# Designing an antibody Fv against a stress responsive alpha/beta barrel protein

A loop aspartate flanked by glutamates gives an acidic edge to this site on a stress responsive alpha/beta barrel protein from Ilumatobacteraceae. All structures and outcomes here are computed, with each mutation's effect inferred from predicted complexes and never measured.

Target: MPFRHVVMFEFDEHVDDEHIERLRDALSALPPEIEEIRSYVHGRDVNISEGNYDYVVVADFDNVHGFIAYRDHPKHVLVIEELIKGHVVNRAAVQYQYGAH

Starting antibody: VH: EVQLLESGGGVVQPGGSLRLSCAASGFTIRDSRMNWVRQAPGRGLEWVSAITAYSGTTYYADSVKGRFTISRDNSKNTLYLQMNSLRAEDTAVYYCAKALDDPQGIVNRPELAYWGQGTLVTVSS VL: DIVMTQSPLSLPVTPGEPASISCRSSQSLVRADGKSYLDWYLQKPGQSPQLLIYLASTRFSGVPDRFSGSGSGTDFTLKISRVEAEDVGVYYCMQSKRSKLTFGQGTRLEIK

Predicted complex (target, then binder):
Amino acid sequence: MPFRHVVMFEFDEHVDDEHIERLRDALSALPPEIEEIRSYVHGRDVNISEGNYDYVVVADFDNVHGFIAYRDHPKHVLVIEELIKGHVVNRAAVQYQYGAH
Amino acid sequence: EVQLLESGGGVVQPGGSLRLSCAASGFTIRDSRMNWVRQAPGRGLEWVSAITAYSGTTYYADSVKGRFTISRDNSKNTLYLQMNSLRAEDTAVYYCAKALDDPQGIVNRPELAYWGQGTLVTVSS
Amino acid sequence: DIVMTQSPLSLPVTPGEPASISCRSSQSLVRADGKSYLDWYLQKPGQSPQLLIYLASTRFSGVPDRFSGSGSGTDFTLKISRVEAEDVGVYYCMQSKRSKLTFGQGTRLEIK
């Protein structure tokens, strides 16, 4: 069954625009390297409404095994280690299956 | 079991330097947000400094910024506080504190979940 | 900086009776998840501080259920439903909305 992973981050105070741009570029480089990714959209909050999270990733896979391959992929792990861990103060996520009846 | 043991306290003259250590066991120090909190004799708690998990980003209270440096040695599983240009008002018991970490290491809250026993620093002439 | 103000600063109580401590912040402690980033600590005589409550109302592991936290935004309360002798000490609120953590000035709870 198709599998969607949605995650939102709230950044720590030290995170500046340059860091977010590096994160955007690193995440955008993942789909060419990780064949299991079927759809990958992500972006920074535009601050129209107050009190939102700062960044969102929406990733789609053919099934849960595709997500697990992505989760554990060395290039994804490197992004997590260098650009997310220690830079985020809050995280919210939901994962669900869709499309097939 | 999480254990934190501070050491390196003592008596030092104003303008002097001292390095505090916090030996950690029961967890990997790199994976946690770590803090120093102090308490002057007969006074309340004052947060001093923090170092984030993984990235090692540091934060300081305004009262110590530029004089104190928080750091860690992951190979020794030890947190440090280098204190320079010490003043009489820096006299306090210094506590090491560890955040509660989520399983993925992304969020480290509450920040002051586990505390050591403290080490006394006395700055006097 | 976010200023944390506690009241009362001294709280004599009779064992078995309830106690209530207020904490007010100079700014809202609410973050994107809708939770208030306010923690409560107890420092018993001669001991290190210990965490009681985090996120305004969540009891930390091992904390007796006679301790409860409430409030949101800028106004918070710690309640002890029936005070026991081991509850004596100084209670601190602390905000963790900002990276520079700040404590209230403390409330000394004593048995009268």

Numbering is sequential along each chain. Antibody residues are marked heavy-chain or light-chain, and unmarked residues are the target's. Each design is made from, and compared with, the best so far, called the reference.

1. Heavy-chain Tyr59 to Asn changes a hydrogen-bond partner of Asp12 and His14. With it come heavy-chain Ile106 to Gln, against Val88 and Arg91, and light-chain Ala32 to His, against Asn52 and Tyr53. The design comes out far behind in the prediction. No reliable pose emerges, leaving the cause open.

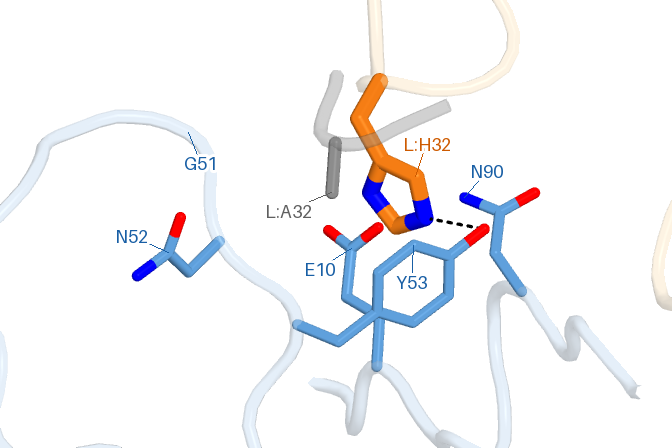
Light-chain Ala32 to His near Asn52 and Tyr53, with the old side chain gray, the new orange and target residues blue. Dashes in these pictures mark polar contacts in a single prediction; the discussion ignores those that don't recur across predictions.

2. Light-chain Arg31 to Asn removes a salt bridge to Glu10, light-chain Asp33 to Asn alters a hydrogen-bond partner of Asn90, and heavy-chain Arg109 to Lys sits at the edge of Val89. The modelled interaction gets weaker. The lysine packs on Val89, but both asparagines only graze the target, which probably costs more.

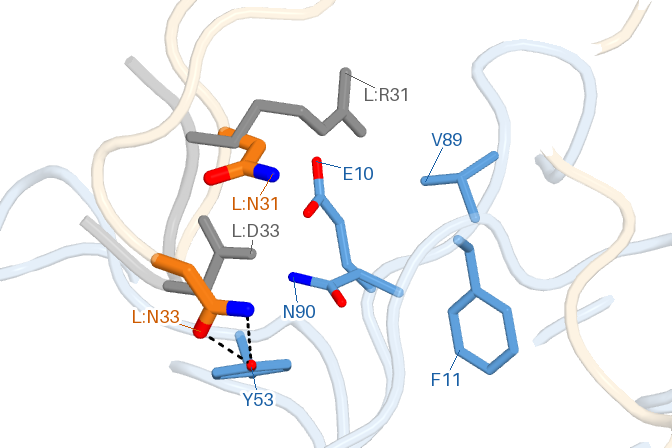
Light-chain Arg31 to Asn and Asp33 to Asn near Glu10 and Asn90.

3. Heavy-chain Ser55, hydrogen-bonded to the Gly86 backbone, becomes Glu. Heavy-chain Tyr59 to Arg, at Asp12 and His14, and light-chain Arg31 to Glu, at Glu10, accompany it. This design ranks far lower, without a dependable pose. Facing Glu10 with another acid is one plausible cause.

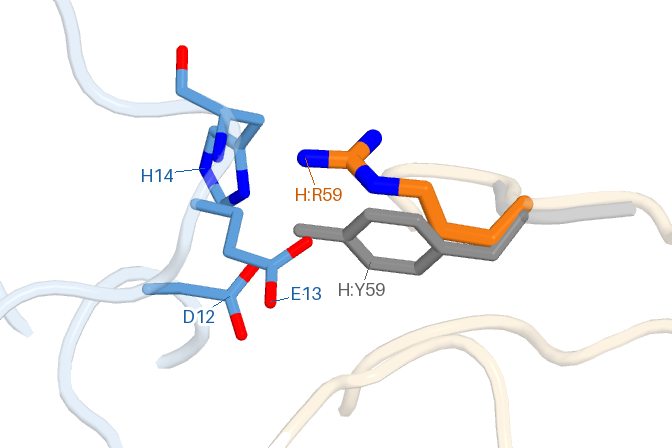
Heavy-chain Tyr59 to Arg near Asp12 and His14, overlaid on the reference pose.

4. The mutations are heavy-chain Tyr54 to Phe against Lys85, Tyr59 to Leu at Asp12 and His14, and Val107 to Tyr against Val89 and Asn90. Binding is predicted to be weaker. All three still pack, but leucine cannot make the tyrosine's hydrogen bonds, a likely penalty.

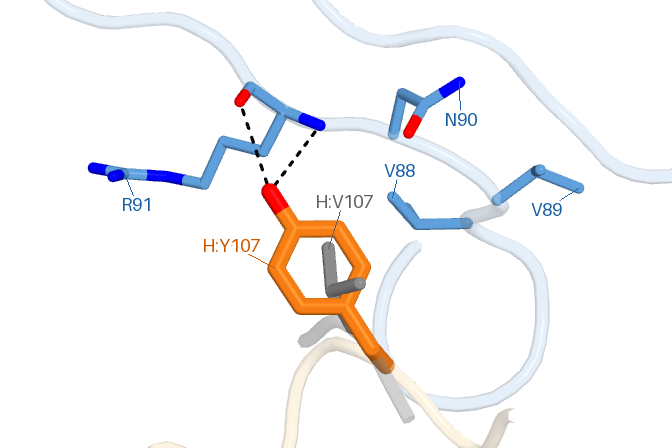
Heavy-chain Val107 to Tyr near Val89 and Asn90.

5. Two small heavy-chain residues grow: Ser55 to Arg, at Gly86 and His87, and Gly105 to Phe, just reaching Lys85. The pair is predicted to be strongly deleterious. No trustworthy pose results, perhaps because this loop leaves little room for bulk.

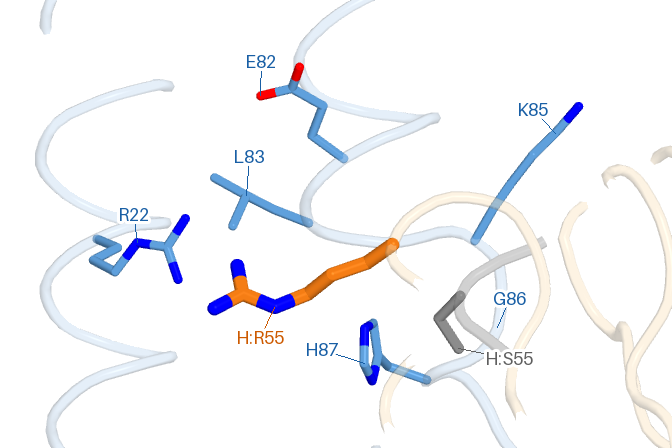
Heavy-chain Ser55 to Arg near Lys85, Gly86 and His87.

6. Heavy-chain Arg33 to Glu gives up a salt bridge to Asp12, alongside heavy-chain Tyr54 to Phe against Lys85 and Ile106 to Leu against Val88 and Arg91. The design comes out ahead in the prediction and becomes the reference. The glutamate makes no stable contact, the phenylalanine stays on Lys85, and the leucine packs on Lys85 and Arg91. Light-chain Arg31 loses its salt bridge but bonds to the Val89 backbone, while the backbones of heavy-chain Asn108 and light-chain Ala32 bond to Val88 and Glu10. Better seating may explain the gain, though no single mutation can be credited.

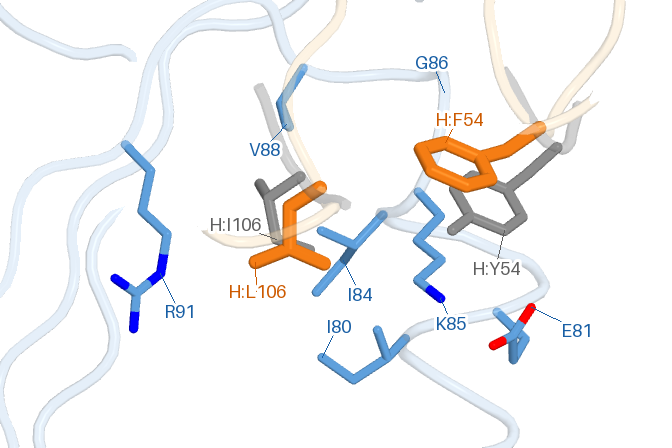
Heavy-chain Ile106 to Leu and Tyr54 to Phe near Lys85, Val88 and Arg91.

7. Heavy-chain Gly105 to Tyr, beside Lys85, joins light-chain Ala32 to Glu, against Glu10 and Tyr53, and light-chain Ser99 to Glu, which replaces a hydrogen-bond partner of Asp12 and Glu13. The modelled interaction gets much weaker, and the pose is uncertain. Charge repulsion and crowding are both plausible.

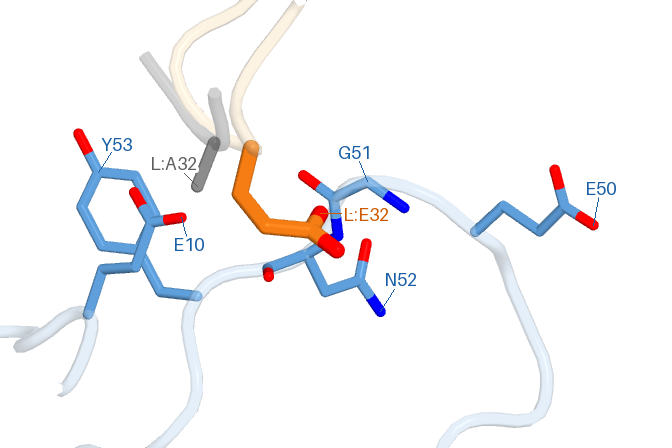
Light-chain Ala32 to Glu near Glu10 and Tyr53, overlaid on the reference pose.

8. Heavy-chain Thr57, which packs on and hydrogen-bonds to His14, becomes Ile, and heavy-chain Leu106, against Lys85 and Arg91, reverts to Ile. This design ranks higher and is the new reference. Heavy-chain Ile57 packs on His14 and heavy-chain Ile106 makes a backbone hydrogen bond with Gly86, although heavy-chain Arg30 loses its salt bridge to Glu81. Nonpolar packing may suit the histidine ring.

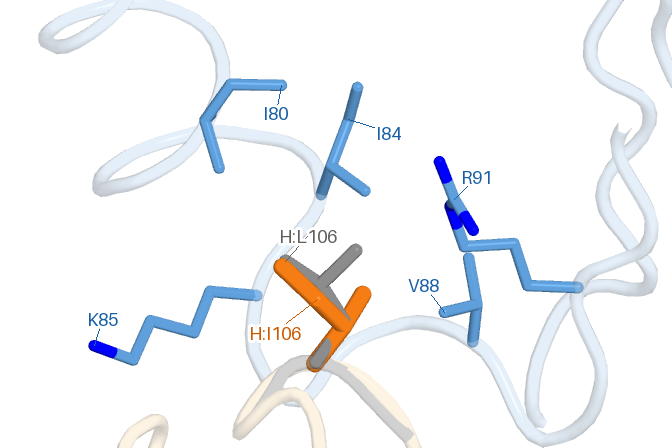
Heavy-chain Leu106 to Ile near Lys85, Val88 and Arg91.

9. Heavy-chain Phe54, lying on Lys85 and Gly86, becomes Asp, and light-chain Arg31, lying on Glu10 and Val89, becomes Glu. The design is predicted to bind far more weakly and has no convincing pose. Lost ring packing or repulsion from Glu10 could be responsible.

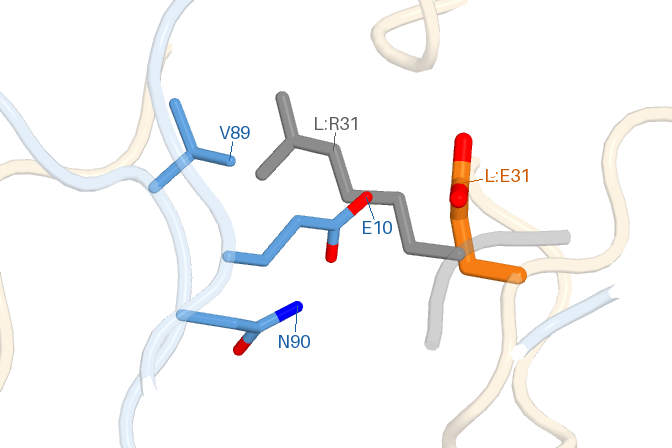
Light-chain Arg31 to Glu near Glu10 and Val89, overlaid on the reference pose.

10. Heavy-chain Thr52, brushing Asp12 and Gly86, becomes Phe, with heavy-chain Ile57 to Leu on His14 and Tyr59 to Arg at Asp12 and His14. The result ranks lower. All three pack on His14, and the arginine forms a salt bridge with Asp12. That apparently fails to repay the lost hydrogen bonds, including the tyrosine's.

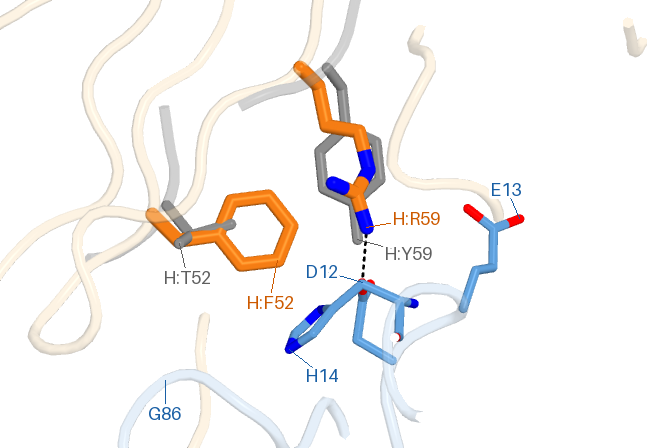
Heavy-chain Tyr59 to Arg and Thr52 to Phe near Asp12 and His14.

11. Heavy-chain Thr52 to Asn, near Asp12 and Gly86, comes with light-chain Ala32 to Lys, against Glu10 and Tyr53, and light-chain Arg98 to Lys, which changes a salt-bridge partner of Glu13. The set is predicted to be neutral and is not kept. The asparagine bonds to Asp12 and the Gly86 backbone, and light-chain Lys32 pairs with Asp54, but light-chain Lys98 scarcely reaches Glu13. Gains and losses may cancel.

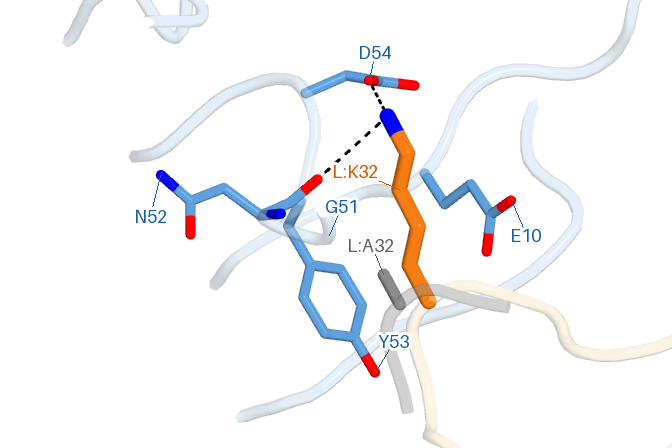
Light-chain Ala32 to Lys near Glu10, Tyr53 and Asp54.

12. Heavy-chain Ala53 to Val borders Gly86, light-chain Ala32 to Leu meets Glu10 and Tyr53, and light-chain Ser99 to Asp replaces a hydrogen-bond partner of Asp12 and Glu13. The design comes out behind in the prediction. Valine and leucine add packing, but the aspartate lies close to Asp12 and probably repels it. Heavy-chain Ser55 also leaves Gly86.

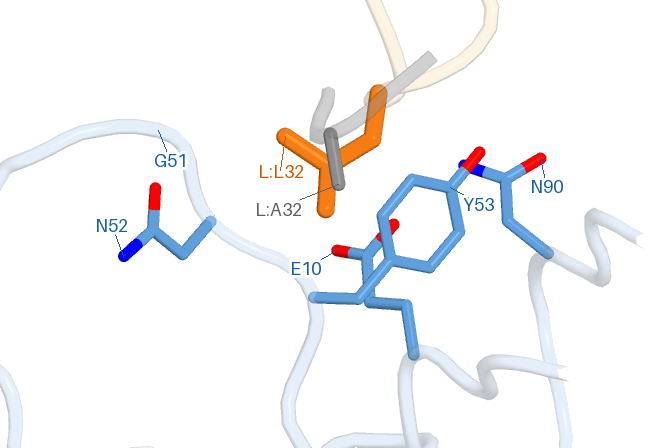
Light-chain Ala32 to Leu near Glu10, Gly51 and Tyr53.

13. This design combines heavy-chain Ser55 to Asp at the Gly86 backbone, heavy-chain Val107 to Arg against Val89 and Asn90, and light-chain Asp33 to Thr at Asn90. Predicted binding is much weaker. With no settled pose, the three effects cannot be separated.

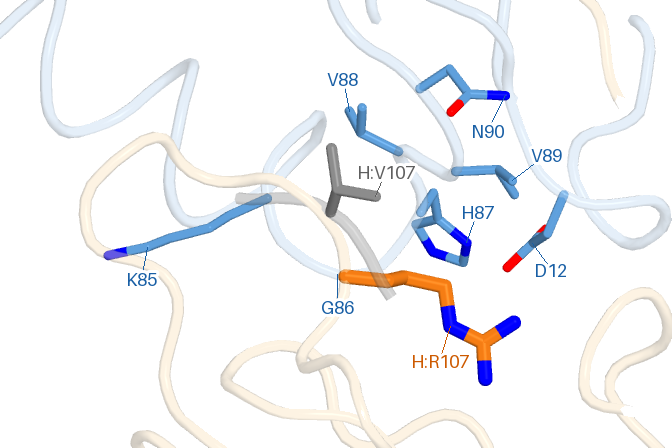
Heavy-chain Val107 to Arg near Val89 and Asn90.

14. Light-chain Asp33 to Ser and Tyr37 to Lys replace two hydrogen-bond partners of Asn90, while heavy-chain Ile57 to Val shortens a side chain on His14. It ranks far lower. The pose shifts and none of the new residues holds a contact, suggesting that the Asn90 bonds help position the antibody.

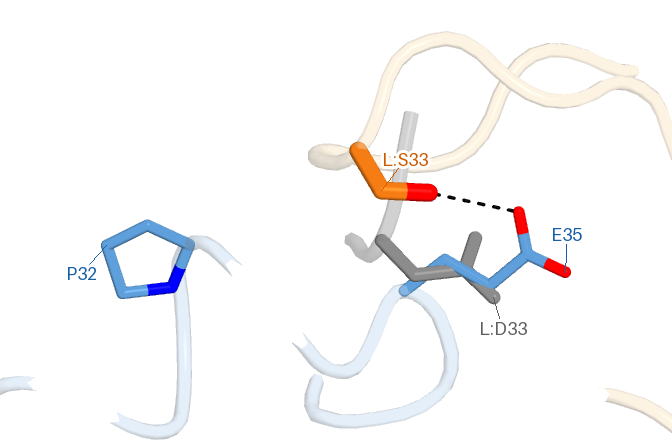
Light-chain Asp33 to Ser with Pro32 and Glu35 drawn, the reference antibody overlaid on this design's pose.

15. Heavy-chain Thr52 to Asn, near Asp12 and Gly86, is combined with heavy-chain Pro110 to Arg, where proline has no stable contact, and light-chain Asp33 to Asn, at Asn90. The design is predicted to bind more tightly and takes over as the reference. Heavy-chain Asn52 bonds to the Gly86 backbone, heavy-chain Arg110 forms a salt bridge with Asp12, and light-chain Asn33 keeps the Asn90 bond. Asp12 exchanges heavy-chain Tyr59 for heavy-chain Asn108 as a partner, and light-chain Arg31 regains its salt bridge. Better charge pairing is a likely contributor, and the result points to light-chain Arg31 as the costlier loss in design 2.

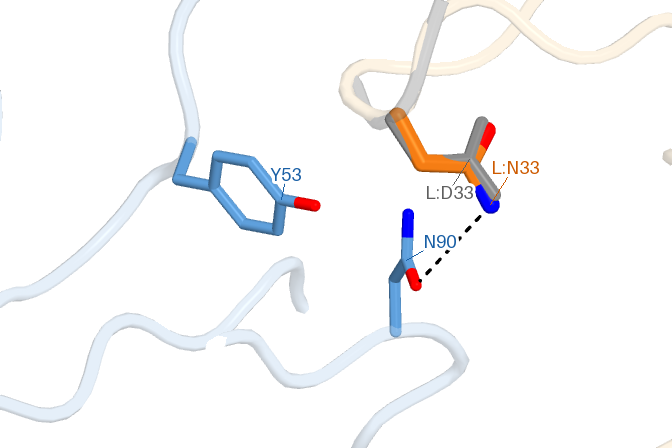
Light-chain Asp33 to Asn near Tyr53 and Asn90.

16. Heavy-chain Asn52 to Arg changes a partner of the Gly86 backbone, heavy-chain Phe54 to Tyr lies on Lys85 and Gly86, and heavy-chain Gln104 to Phe removes a hydrogen bond to Arg91. Together they are predicted to be deleterious. The tyrosine packs as before and the arginine pairs with Asp12, but the bonds to Gly86 and Arg91 are gone, which probably matters more.

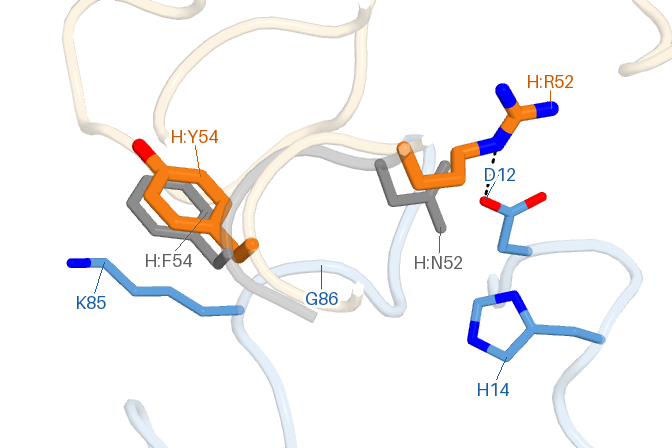
Heavy-chain Phe54 to Tyr and Asn52 to Arg near Asp12, Lys85 and Gly86.

17. Heavy-chain Phe54 to Gln, on Lys85 and Gly86, joins heavy-chain Tyr59 to Trp, at the His14 hydrogen bond, and light-chain Ala32 to Leu, at Glu10 and Tyr53. The modelled interaction weakens. Leucine packs more widely, but tryptophan hardly meets His14, glutamine leaves Gly86, and heavy-chain Asn108 loses bonds to Asp12 and Gly86. These losses seem to dominate.

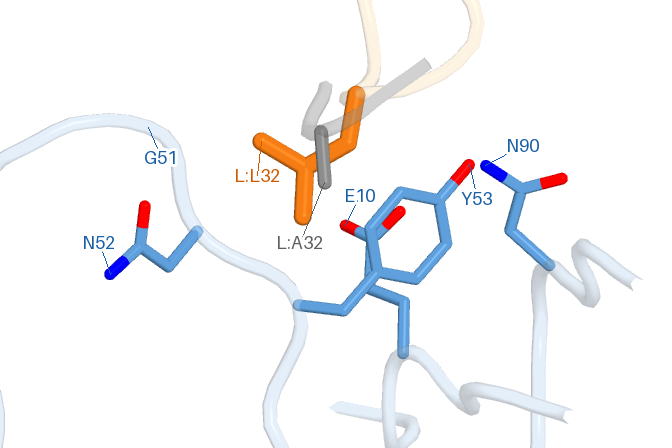
Light-chain Ala32 to Leu near Glu10, Gly51 and Tyr53.

Design 15 is the best overall, ranking far above the start with a confidently predicted interface. It carries heavy-chain Arg33 to Glu, Thr52 to Asn, Tyr54 to Phe, Thr57 to Ile and Pro110 to Arg, plus light-chain Asp33 to Asn.

Final antibody: VH: EVQLLESGGGVVQPGGSLRLSCAASGFTIRDSEMNWVRQAPGRGLEWVSAINAFSGITYYADSVKGRFTISRDNSKNTLYLQMNSLRAEDTAVYYCAKALDDPQGIVNRRELAYWGQGTLVTVSS VL: DIVMTQSPLSLPVTPGEPASISCRSSQSLVRANGKSYLDWYLQKPGQSPQLLIYLASTRFSGVPDRFSGSGSGTDFTLKISRVEAEDVGVYYCMQSKRSKLTFGQGTRLEIK

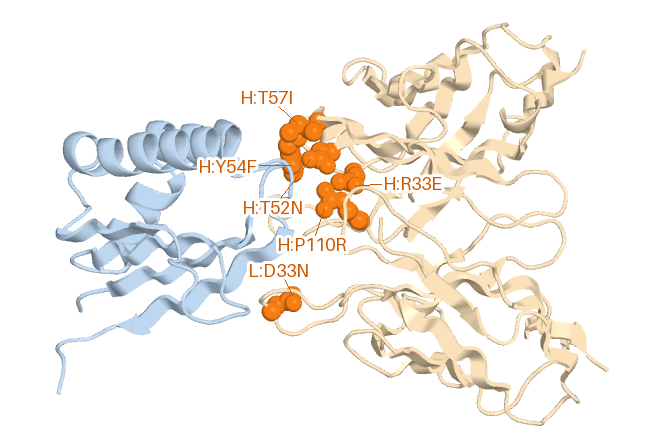
The final complex, with the target pale blue, the antibody pale orange and changed side chains as orange spheres.

The predictions favor arginines facing the acidic edge: light-chain Arg31 at Glu10, heavy-chain Arg110 at Asp12 and light-chain Arg98 at Glu13. His14 suits heavy-chain Ile57 for packing and Tyr59 for a hydrogen bond. Lys85 and Gly86 suit an aromatic ring at heavy-chain 54, with compact polar residues at heavy-chain 52, 55 and 108 bonding to the backbone. Along Val89 to Arg91, the predictions favor packing by heavy-chain Ile106 and Val107, and hydrogen bonds from heavy-chain Gln104 and light-chain Asn33.

They disfavor acids at light-chain 31, 32 and 99, bulk at heavy-chain 105, charge at heavy-chain 55 and every tested replacement of heavy-chain Tyr59. Because mutations always came in groups, each of these preferences remains an inference.